The target was the 24 kDa subunit of respiratory-chain NADH dehydrogenase from Anaerococcus, or possibly one domain of it.

Target sequence: MKIQVCAGARCTMLGSDIIYNRLSDFVEEFNNRIYKGDLDVQEIELEIEMVTCNDVCKKNKKNSPVVIVDGKIFTNAKTQVIMEYILDKAFEENFK

The binding site was largely helical. It combined a hydrophobic surface, including Phe26, Phe30, Met83, Leu87, Phe91 and Phe95, with charged side chains and a loop running from Asp38 to Asp40. An 83-residue minibinder lay against it through its second and third helices.

Starting binder: NSKEEKEIKAIKKLAKKLKKEIEKAAKSTPMSIPDAFDLVVAAYKKLKKVAKSLKASKVQLKALKKIMKKLTKIIFGKEEENQ

The two are predicted to dock like this:
Amino acid sequence: MKIQVCAGARCTMLGSDIIYNRLSDFVEEFNNRIYKGDLDVQEIELEIEMVTCNDVCKKNKKNSPVVIVDGKIFTNAKTQVIMEYILDKAFEENFK
Amino acid sequence: NSKEEKEIKAIKKLAKKLKKEIEKAAKSTPMSIPDAFDLVVAAYKKLKKVAKSLKASKVQLKALKKIMKKLTKIIFGKEEENQ
């Protein structure tokens, strides 16, 4: 599962670097819990990267900051919403 | 019917218990991301054990999933408040 944080100037001014840092801590802990077997879910490895600006940010300034998770676009992104989404996906197989 | 109703009531009671335990843990210690994961893992293991023990129906599994999602929201909401 790939997390892409917009590195555009507007997104950075609105805190995408802070979002990236907090999500990086989450990614590290998630992957560690999977590796140790503490979080017994479907094997999902998280990756995070900064990406160049895309049309979503340019189209509407209110969309910033932008985060993309496996192609799902989060506008006006909140770290908590993204962490909840990732965990919901991780647990999905065990409650179906 | 009667058995399924009892199991749904037990699931709801467990949800209330887990919520109280999470709120108590969040009060006693500033919550980091690793601390939040400890609570998520503990809640997940308890709910998974219940699902397996009951051989839960699709309806009961959906209820357990909603409970897990709600608990995750509470846990990471408390983590954010401590930032």
């Amino acid at each position: 599962m790939k997390i892409q944080v917009c590195a555009g100037a507007r997104c950075t001014m609105l805190g995408s670097d802070i979002i990236y840092n907090r999500l990086s801590d989450f990614v590290e802990e998630f992957n560690n819990r999977i590796y140790k077997g503490d979080l017994d879910v479907q094997e999902i490895e998280l990756e995070i990267e900064m990406v160049t600006c895309n049309d979503v940010c340019k189209k509407n300034k209110k969309n910033s900051p932008v985060v993309i998770v496996d192609g799902k676009i989060f506008t006006n992104a909140k770290t908590q919403v993204i962490m909840e989404y990732i965990l919901d996906k991780a647990f999905e197989e065990n409650f179906k | 019917n009667s058995k399924e109703e009892k199991e749904i009531k037990a699931i709801k009671k467990l949800a209330k218990k887990l919520k109280k335990e999470i709120e108590k843990a969040a009060k006693s210690t500033p919550m980091s991301i690793p601390d939040a994961f400890d609570l998520v893992v503990a809640a997940y293991k308890k709910l998974k054990k219940v699902a397996k023990s009951l051989k839960a129906s699709k309806v009961q599994l959906k209820a357990l999933k909603k409970i897990m999602k709600k608990l995750t929201k509470i846990i990471f909401g408390k983590e954010e408040e401590n930032q």

Nothing here was measured: every structure was computed, and every effect on binding is a prediction. Each round applied one or more swaps to the parent, meaning the best design up to that point.

Round 1 introduced K62R, and the predicted result was no shift in binding. Binder Lys62, on helix 3, only grazed target Phe95, and arginine made no lasting contact. The position appeared to contribute little with either side chain, and the parent was retained.

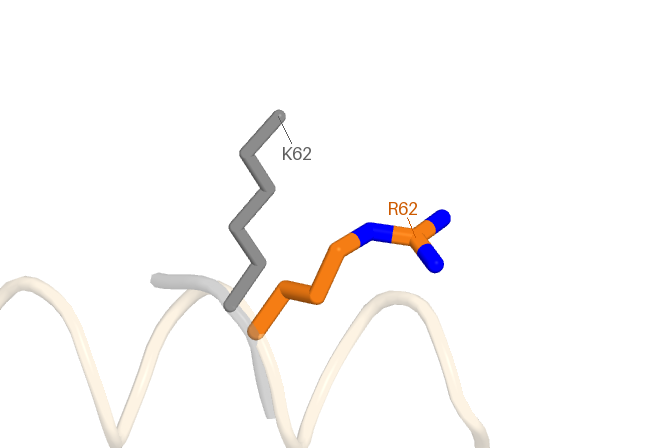
Binder swap K62R, with the old side chain in gray and the new one in orange; target residues, blue in these close-ups, are too distant to appear here. Here and below, any dashes link polar atoms that lie close in one sampled model; the text goes by what most predictions agree on, which may be fewer bonds.

Round 2 evaluated V41M, and the computed verdict was detrimental. Binder Val41, on helix 2, had rested against Asp38 in the target loop, whereas methionine lay against target Leu39 and Phe91. These hydrophobic partners looked suitable, so the contacts did not readily explain the decline, although ordering a long, flexible side chain may have carried a cost. The swap was dropped.

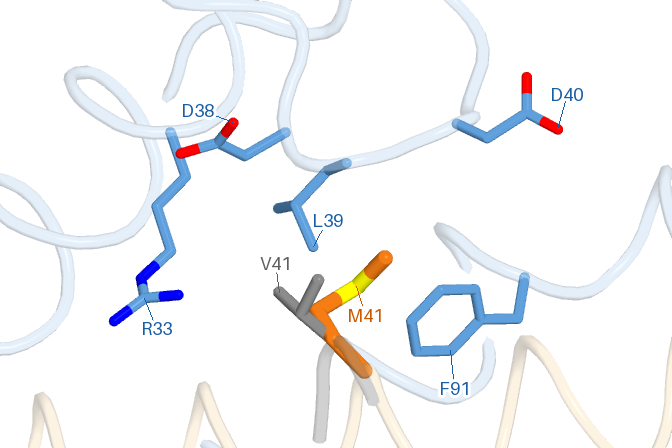
Binder swap V41M beside target Arg33, Asp38, Leu39, Asp40 and Phe91.

In round 3, predicted binding after Q83A was about the same. Both glutamine and alanine at the binder's C-terminal loop position touched target Arg22, suggesting that the glutamine amide added little. The parent was unchanged.

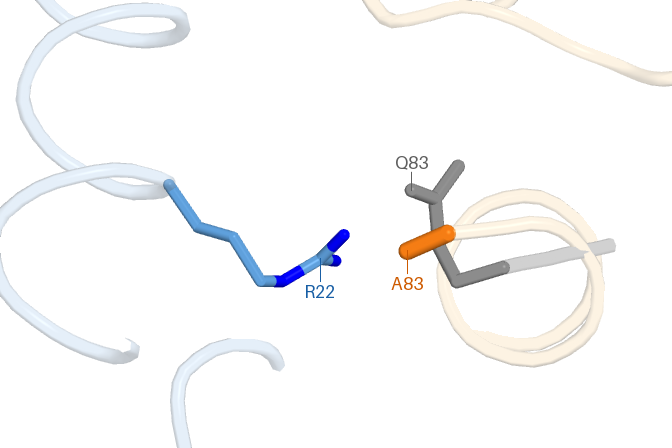
Binder swap Q83A beside target Arg22.

The round 4 variant, carrying T72P and K73R, was predicted to lose affinity for the target. On binder helix 3, Thr72 had contacted target Leu87, and proline also reached Met83 and Glu84. Binder Lys73 had lain against target Glu84 and formed a backbone hydrogen bond with Gln80, but arginine merely brushed Gln80.

The pose also shifted. Binder Lys69 gained a salt bridge to target Asp88, among other new contacts, but binder Val40 and Tyr44 left target Phe91, and Tyr44 lost its hydrogen bond to Asn94. Proline cannot donate a helical backbone hydrogen bond and may have distorted the helix, though this round did not separate the swaps. Neither was kept.

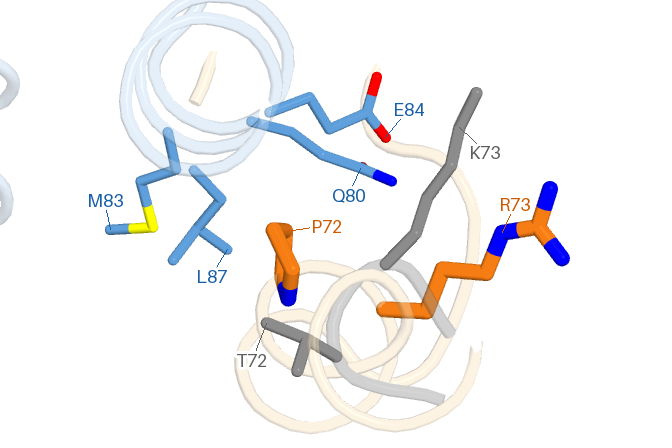
Binder swaps T72P and K73R near target Gln80, Met83, Glu84 and Leu87, with the old binder laid onto the new pose.

In round 5, the K65R mutant was expected to bind the target more avidly than the parent. Binder Lys65, on helix 3, had simply leaned on target Phe95. Arginine preserved that contact, lay along Glu92 and formed salt bridges with target Asp88 and Glu92, while binder Val40 gained a contact with target Leu87. The broad guanidinium group probably suited the site because it could span carboxylates a helical turn apart. This variant became the parent.

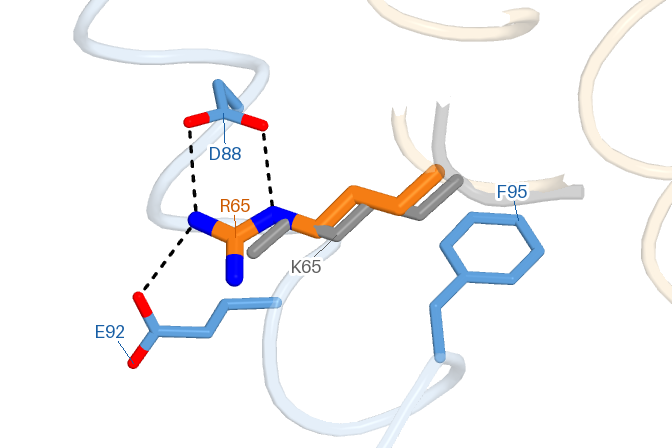
Binder swap K65R beside target Asp88, Glu92 and Phe95.

Round 6 introduced L47P with L61F, and what followed was a large decline in predicted binding. Binder Leu47 on helix 2 and Leu61 on helix 3 had both contacted target Phe95, with Leu61 also touching Lys96. The variant could not be placed reliably on the target, so its contacts were unknown. A proline within helix 2 or a bulkier ring at position 61 could have disturbed this end of the interface. Both swaps were discarded.

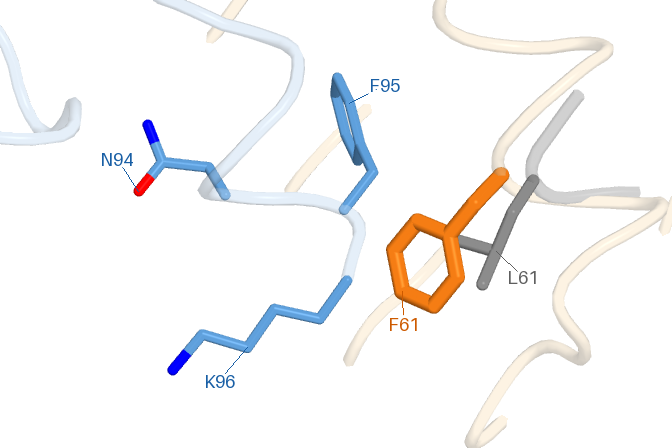
Binder swap L61F near target Asn94, Phe95 and Lys96.

Round 7 assessed K73R, F76K and Q83T together, and the computed verdict was strongly detrimental. No trustworthy binding arrangement emerged. In the parent, binder Lys73 had met target Gln80 and Glu84, binder Gln83 had skimmed Arg22, and binder Phe76 had covered Phe26, Met83 and Leu87. Placing a charged lysine on that hydrophobic patch was a plausible cause, but its effect was not isolated. The parent stood.

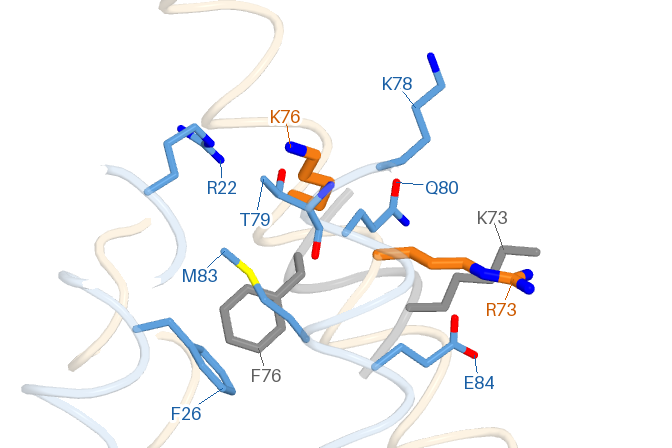
Binder swaps F76K and K73R near target Phe26, Gln80, Met83 and Glu84, with the variant laid onto the earlier design's pose.

In round 8, modelled binding after L61K was essentially the same. Like leucine, the binder's new lysine lay against target Phe95 and Lys96, and it added a hydrogen bond to the Lys96 backbone. Its aliphatic stem apparently substituted for leucine at this edge of the site, with no net gain from the polar tip. Leu61 was retained.

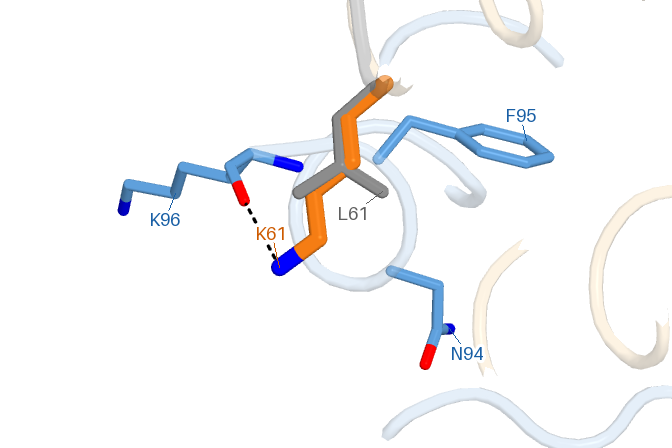
Binder swap L61K beside target Asn94, Phe95 and Lys96.

The round 9 variant, K48M, was predicted to keep roughly the affinity of the parent. On binder helix 2, Lys48 gave up its salt bridge to target Asp40, and methionine settled against target Asn94 and Phe95 instead. Binder Leu47 lost touch with Phe95, and binder Glu80 reached target Arg22. The gains and losses seemed to cancel, and the swap was not adopted.

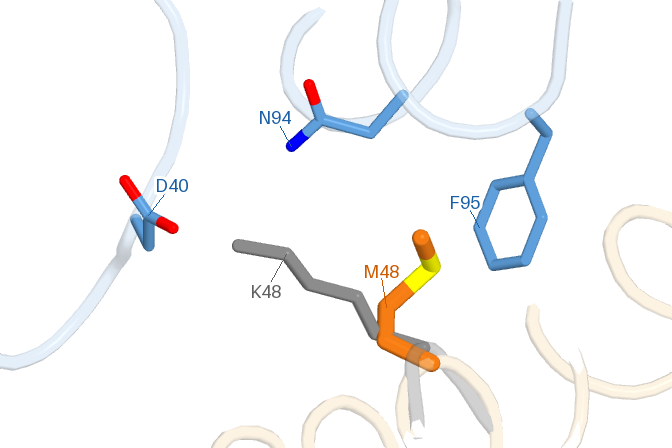
Binder swap K48M beside target Asp40, Asn94 and Phe95.

In round 10, the mutant combining F37Y and L47F was expected to bind far less avidly than the parent. Binder Phe37, on helix 2, had sat among target Phe26, Glu29, Phe30 and Arg33. Tyrosine kept these neighbors and hydrogen-bonded to the Phe26 backbone, while phenylalanine at binder position 47 failed to hold leucine's contact with target Phe95.

Elsewhere, the binder gained contacts with target Thr79 and Gln80, but its Val40, Val41 and Leu61 lost target Leu87, Leu39 and Lys96, respectively. A partly buried hydroxyl or an ill-fitting ring at position 47 might have unsettled the packing. Neither swap was carried forward.

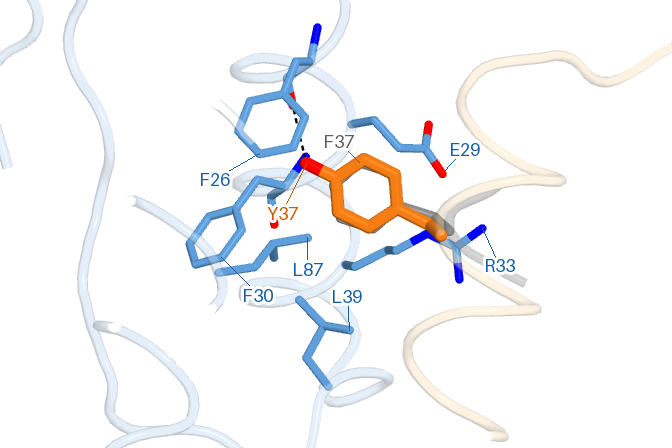
Binder swap F37Y among target Phe26, Glu29, Phe30, Arg33, Leu39 and Leu87.

Round 11 introduced K73R alone, which gave no appreciable shift in predicted binding. The binder's arginine lay against target Gln80, Val81 and Glu84 and formed a salt bridge with Glu84, but the backbone hydrogen bond to Gln80 disappeared. Binder Glu80 gained a hydrogen bond to target Thr79. This neutral result suggested that the declines in rounds 4 and 7 arose mainly from the accompanying swaps. Lys73 was retained.

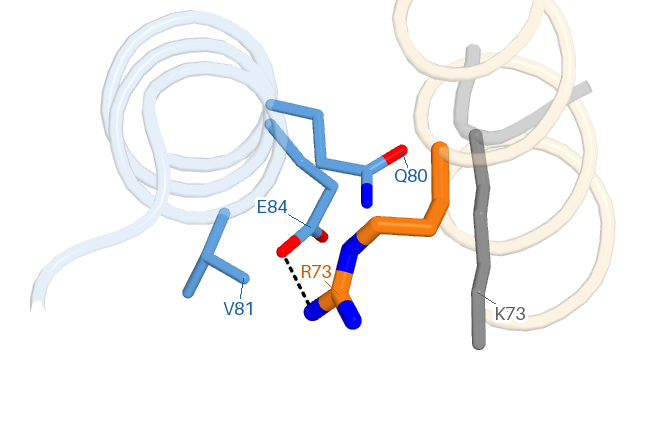
Binder swap K73R beside target Gln80, Val81 and Glu84.

Round 12 evaluated F37V, Y44R and R65Q, and the modelled verdict was severely detrimental. The complex was too uncertain for new contacts to be assigned. Valine removed the binder ring beside target Phe26 and Phe30, and glutamine removed the charge that had paired with target Asp88 and Glu92. Arginine replaced binder Tyr44, which had packed against target Val41, Phe91 and Phe95 and hydrogen-bonded to Asp40 and Asn94. Any of these losses could have mattered, and the variant was rejected.

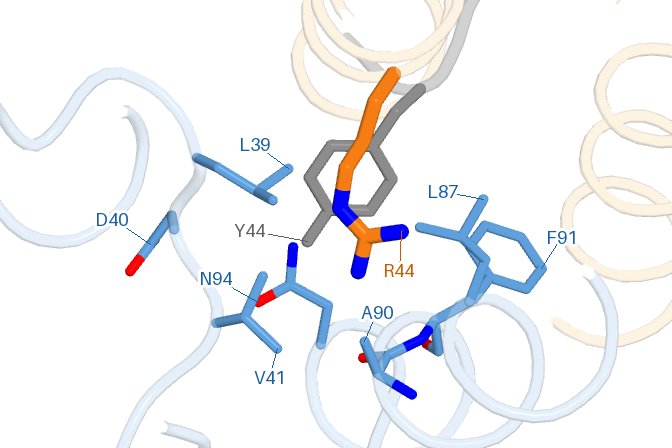
Binder swap Y44R near target Leu39, Asp40, Val41, Phe91 and Asn94.

In round 13, predicted binding after L47F, K48Q and K69L was much weaker. Binder Phe47 contacted target Phe95 as leucine had, Gln48 replaced the salt bridge to target Asp40 with a hydrogen bond, and Leu69 touched target Asp88 as lysine had. Binder Val40 lost its contact with target Leu87.

These modest changes did not fully explain so large a decline. Removing positive charge opposite acidic residues may have contributed, although losing Lys48 alone had been tolerated in round 9. L47F was shared with round 10, which made it suspect without proving it responsible. The parent remained in place.

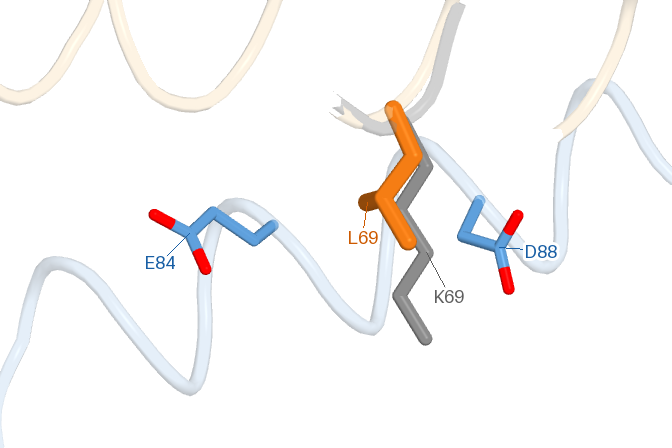
Binder swap K69L near target Glu84 and Asp88.

The round 14 variant, carrying V41I and T72I, was predicted to gain affinity for the target. Binder Val41 contacted target Leu39 in this parent, and isoleucine extended that contact to Arg33 and Asp38. Binder Ile72 kept threonine's contact with target Leu87 and added Glu84. Binder Val40 and Leu47 lost their respective contacts with target Leu87 and Phe95.

Both swaps preserved a beta-branched shape while adding nonpolar surface, which may have filled the interface better than methionine at position 41 or proline at position 72 had. Their separate contributions were unknown, and both passed into the new parent.

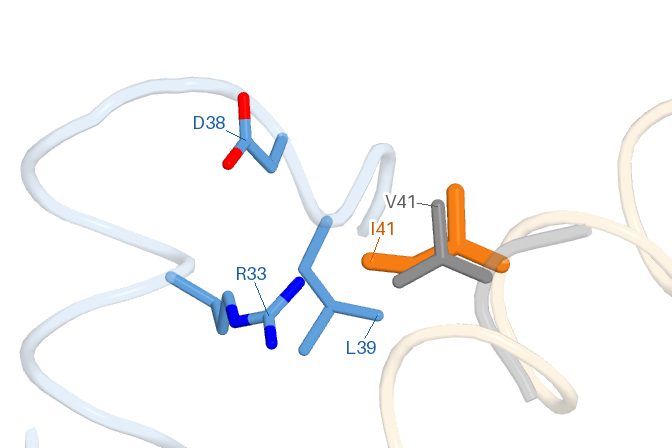
Binder swap V41I beside target Arg33, Asp38 and Leu39.

In round 15, the mutant bearing P34S, A51K and F76M was expected to bind more avidly than the parent. On binder helix 2, Ser34 gave up proline's contact with target Glu29, kept the backbone hydrogen bond with Arg33 and added a further hydrogen bond to it. Binder Lys51 reached the backbone of target Asn94, whereas alanine had made no stable contact. On helix 3, Met76 stayed on target Met83 and Leu87, exchanging Phe26 for Glu84.

Binder Lys73 traded its backbone hydrogen bond with target Gln80 for a salt bridge with Glu84. Binder Glu80 gained a hydrogen bond to target Thr79, and binder Ile33 left target Asp25. Added polar contacts alongside a still-covered hydrophobic patch could account for the improvement, but no single swap could be credited. All three were carried forward.

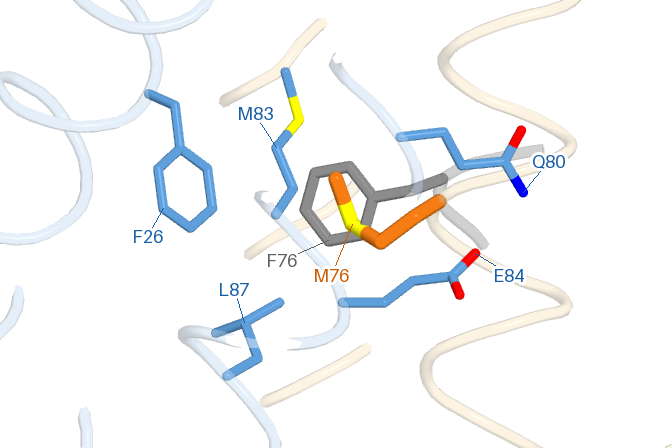
Binder swap F76M near target Phe26, Gln80, Met83, Glu84 and Leu87.

Round 16 introduced L61Q with M68L, and the outcome was no meaningful shift in predicted binding. Binder Gln61 behaved like the earlier lysine, keeping contact with target Phe95 and Lys96 and hydrogen-bonding to the Lys96 backbone. Binder Leu68 covered target Phe91 and Phe95 as methionine had. Binder Val40, Leu47 and Ile72 picked up hydrophobic contacts, while Tyr44 no longer packed against target Asp40. The new side chains appeared to fill much the same roles as the old, and the parent was kept.

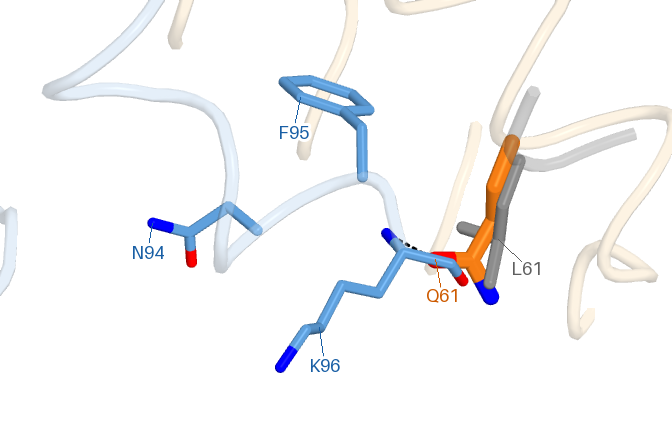
Binder swap L61Q beside target Asn94, Phe95 and Lys96.

Round 17 assessed V59S, and the computed verdict was inconsequential. Neither valine nor serine at this position on binder helix 3 engaged the target consistently. The salt bridge between binder Lys73 and target Glu84 disappeared without evident cost, and the swap was not kept.

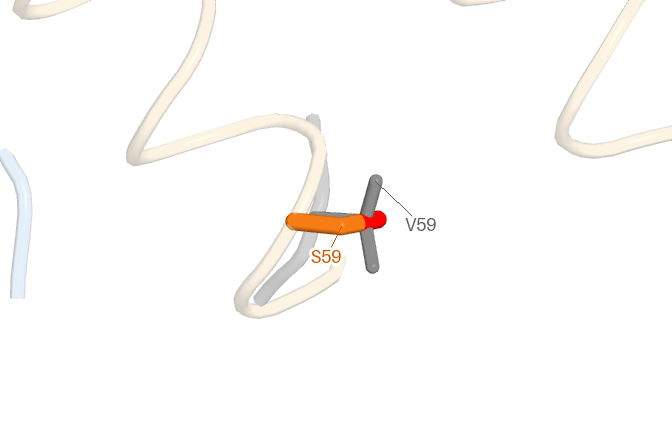
Binder swap V59S, with no target residue near enough to be drawn.

The best design overall was the round 15 variant, which carried P34S, V41I, A51K, K65R, T72I and F76M. It was predicted to bind far better than the starting design, and its interface was modelled with confidence.

Final binder: NSKEEKEIKAIKKLAKKLKKEIEKAAKSTPMSISDAFDLVIAAYKKLKKVKKSLKASKVQLKALRKIMKKLIKIIMGKEEENQ

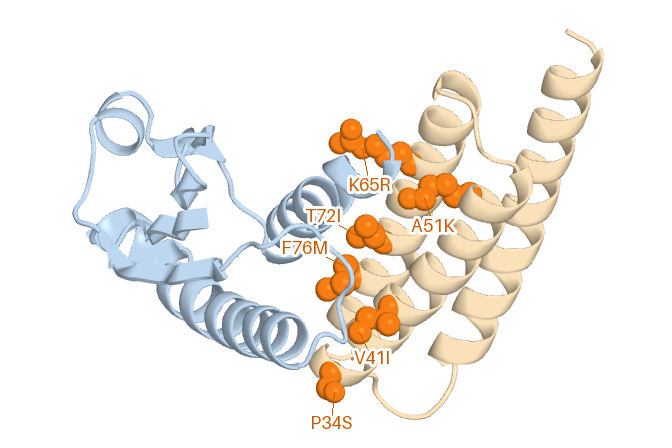
The final complex, with the target in pale blue, the binder in pale orange and the side chains that differ from the start as orange spheres.

The predictions favored a binder that covered the target's hydrophobic surface with aromatic and aliphatic side chains. In the best design, binder Phe37 lay against target Phe26, Phe30, Leu39 and Leu87, while Tyr44 contacted Phe91 and Phe95 and hydrogen-bonded to Asn94. Binder Val40, Leu64 and methionine or leucine at position 68 completed the cover of Phe91 and Phe95. Isoleucines at positions 41 and 72 were favored as a pair, and methionine at position 76 was compatible with target Met83 and Leu87.

Around this core, the predictions favored complementary polar groups, most clearly binder Arg65 opposite target Asp88 and Glu92. Binder Ser34 and Asp38 engaged target Arg33, Lys51 reached the Asn94 backbone, and Glu79 and Glu80 paired with Arg22. Binder positions 48, 59, 61, 62, 73 and 83 each tolerated at least one substitution without predicted gain, so an extra hydrogen bond or salt bridge did not guarantee improvement.

Methionine at binder position 41 was disfavored on its own. The other warnings came from combined swaps and were less certain: the predictions argued against proline at helical positions 47 and 72, phenylalanine at position 47, lysine at position 76, removing the positive charges at positions 48 and 69 together, and variants that replaced Phe37 or Tyr44.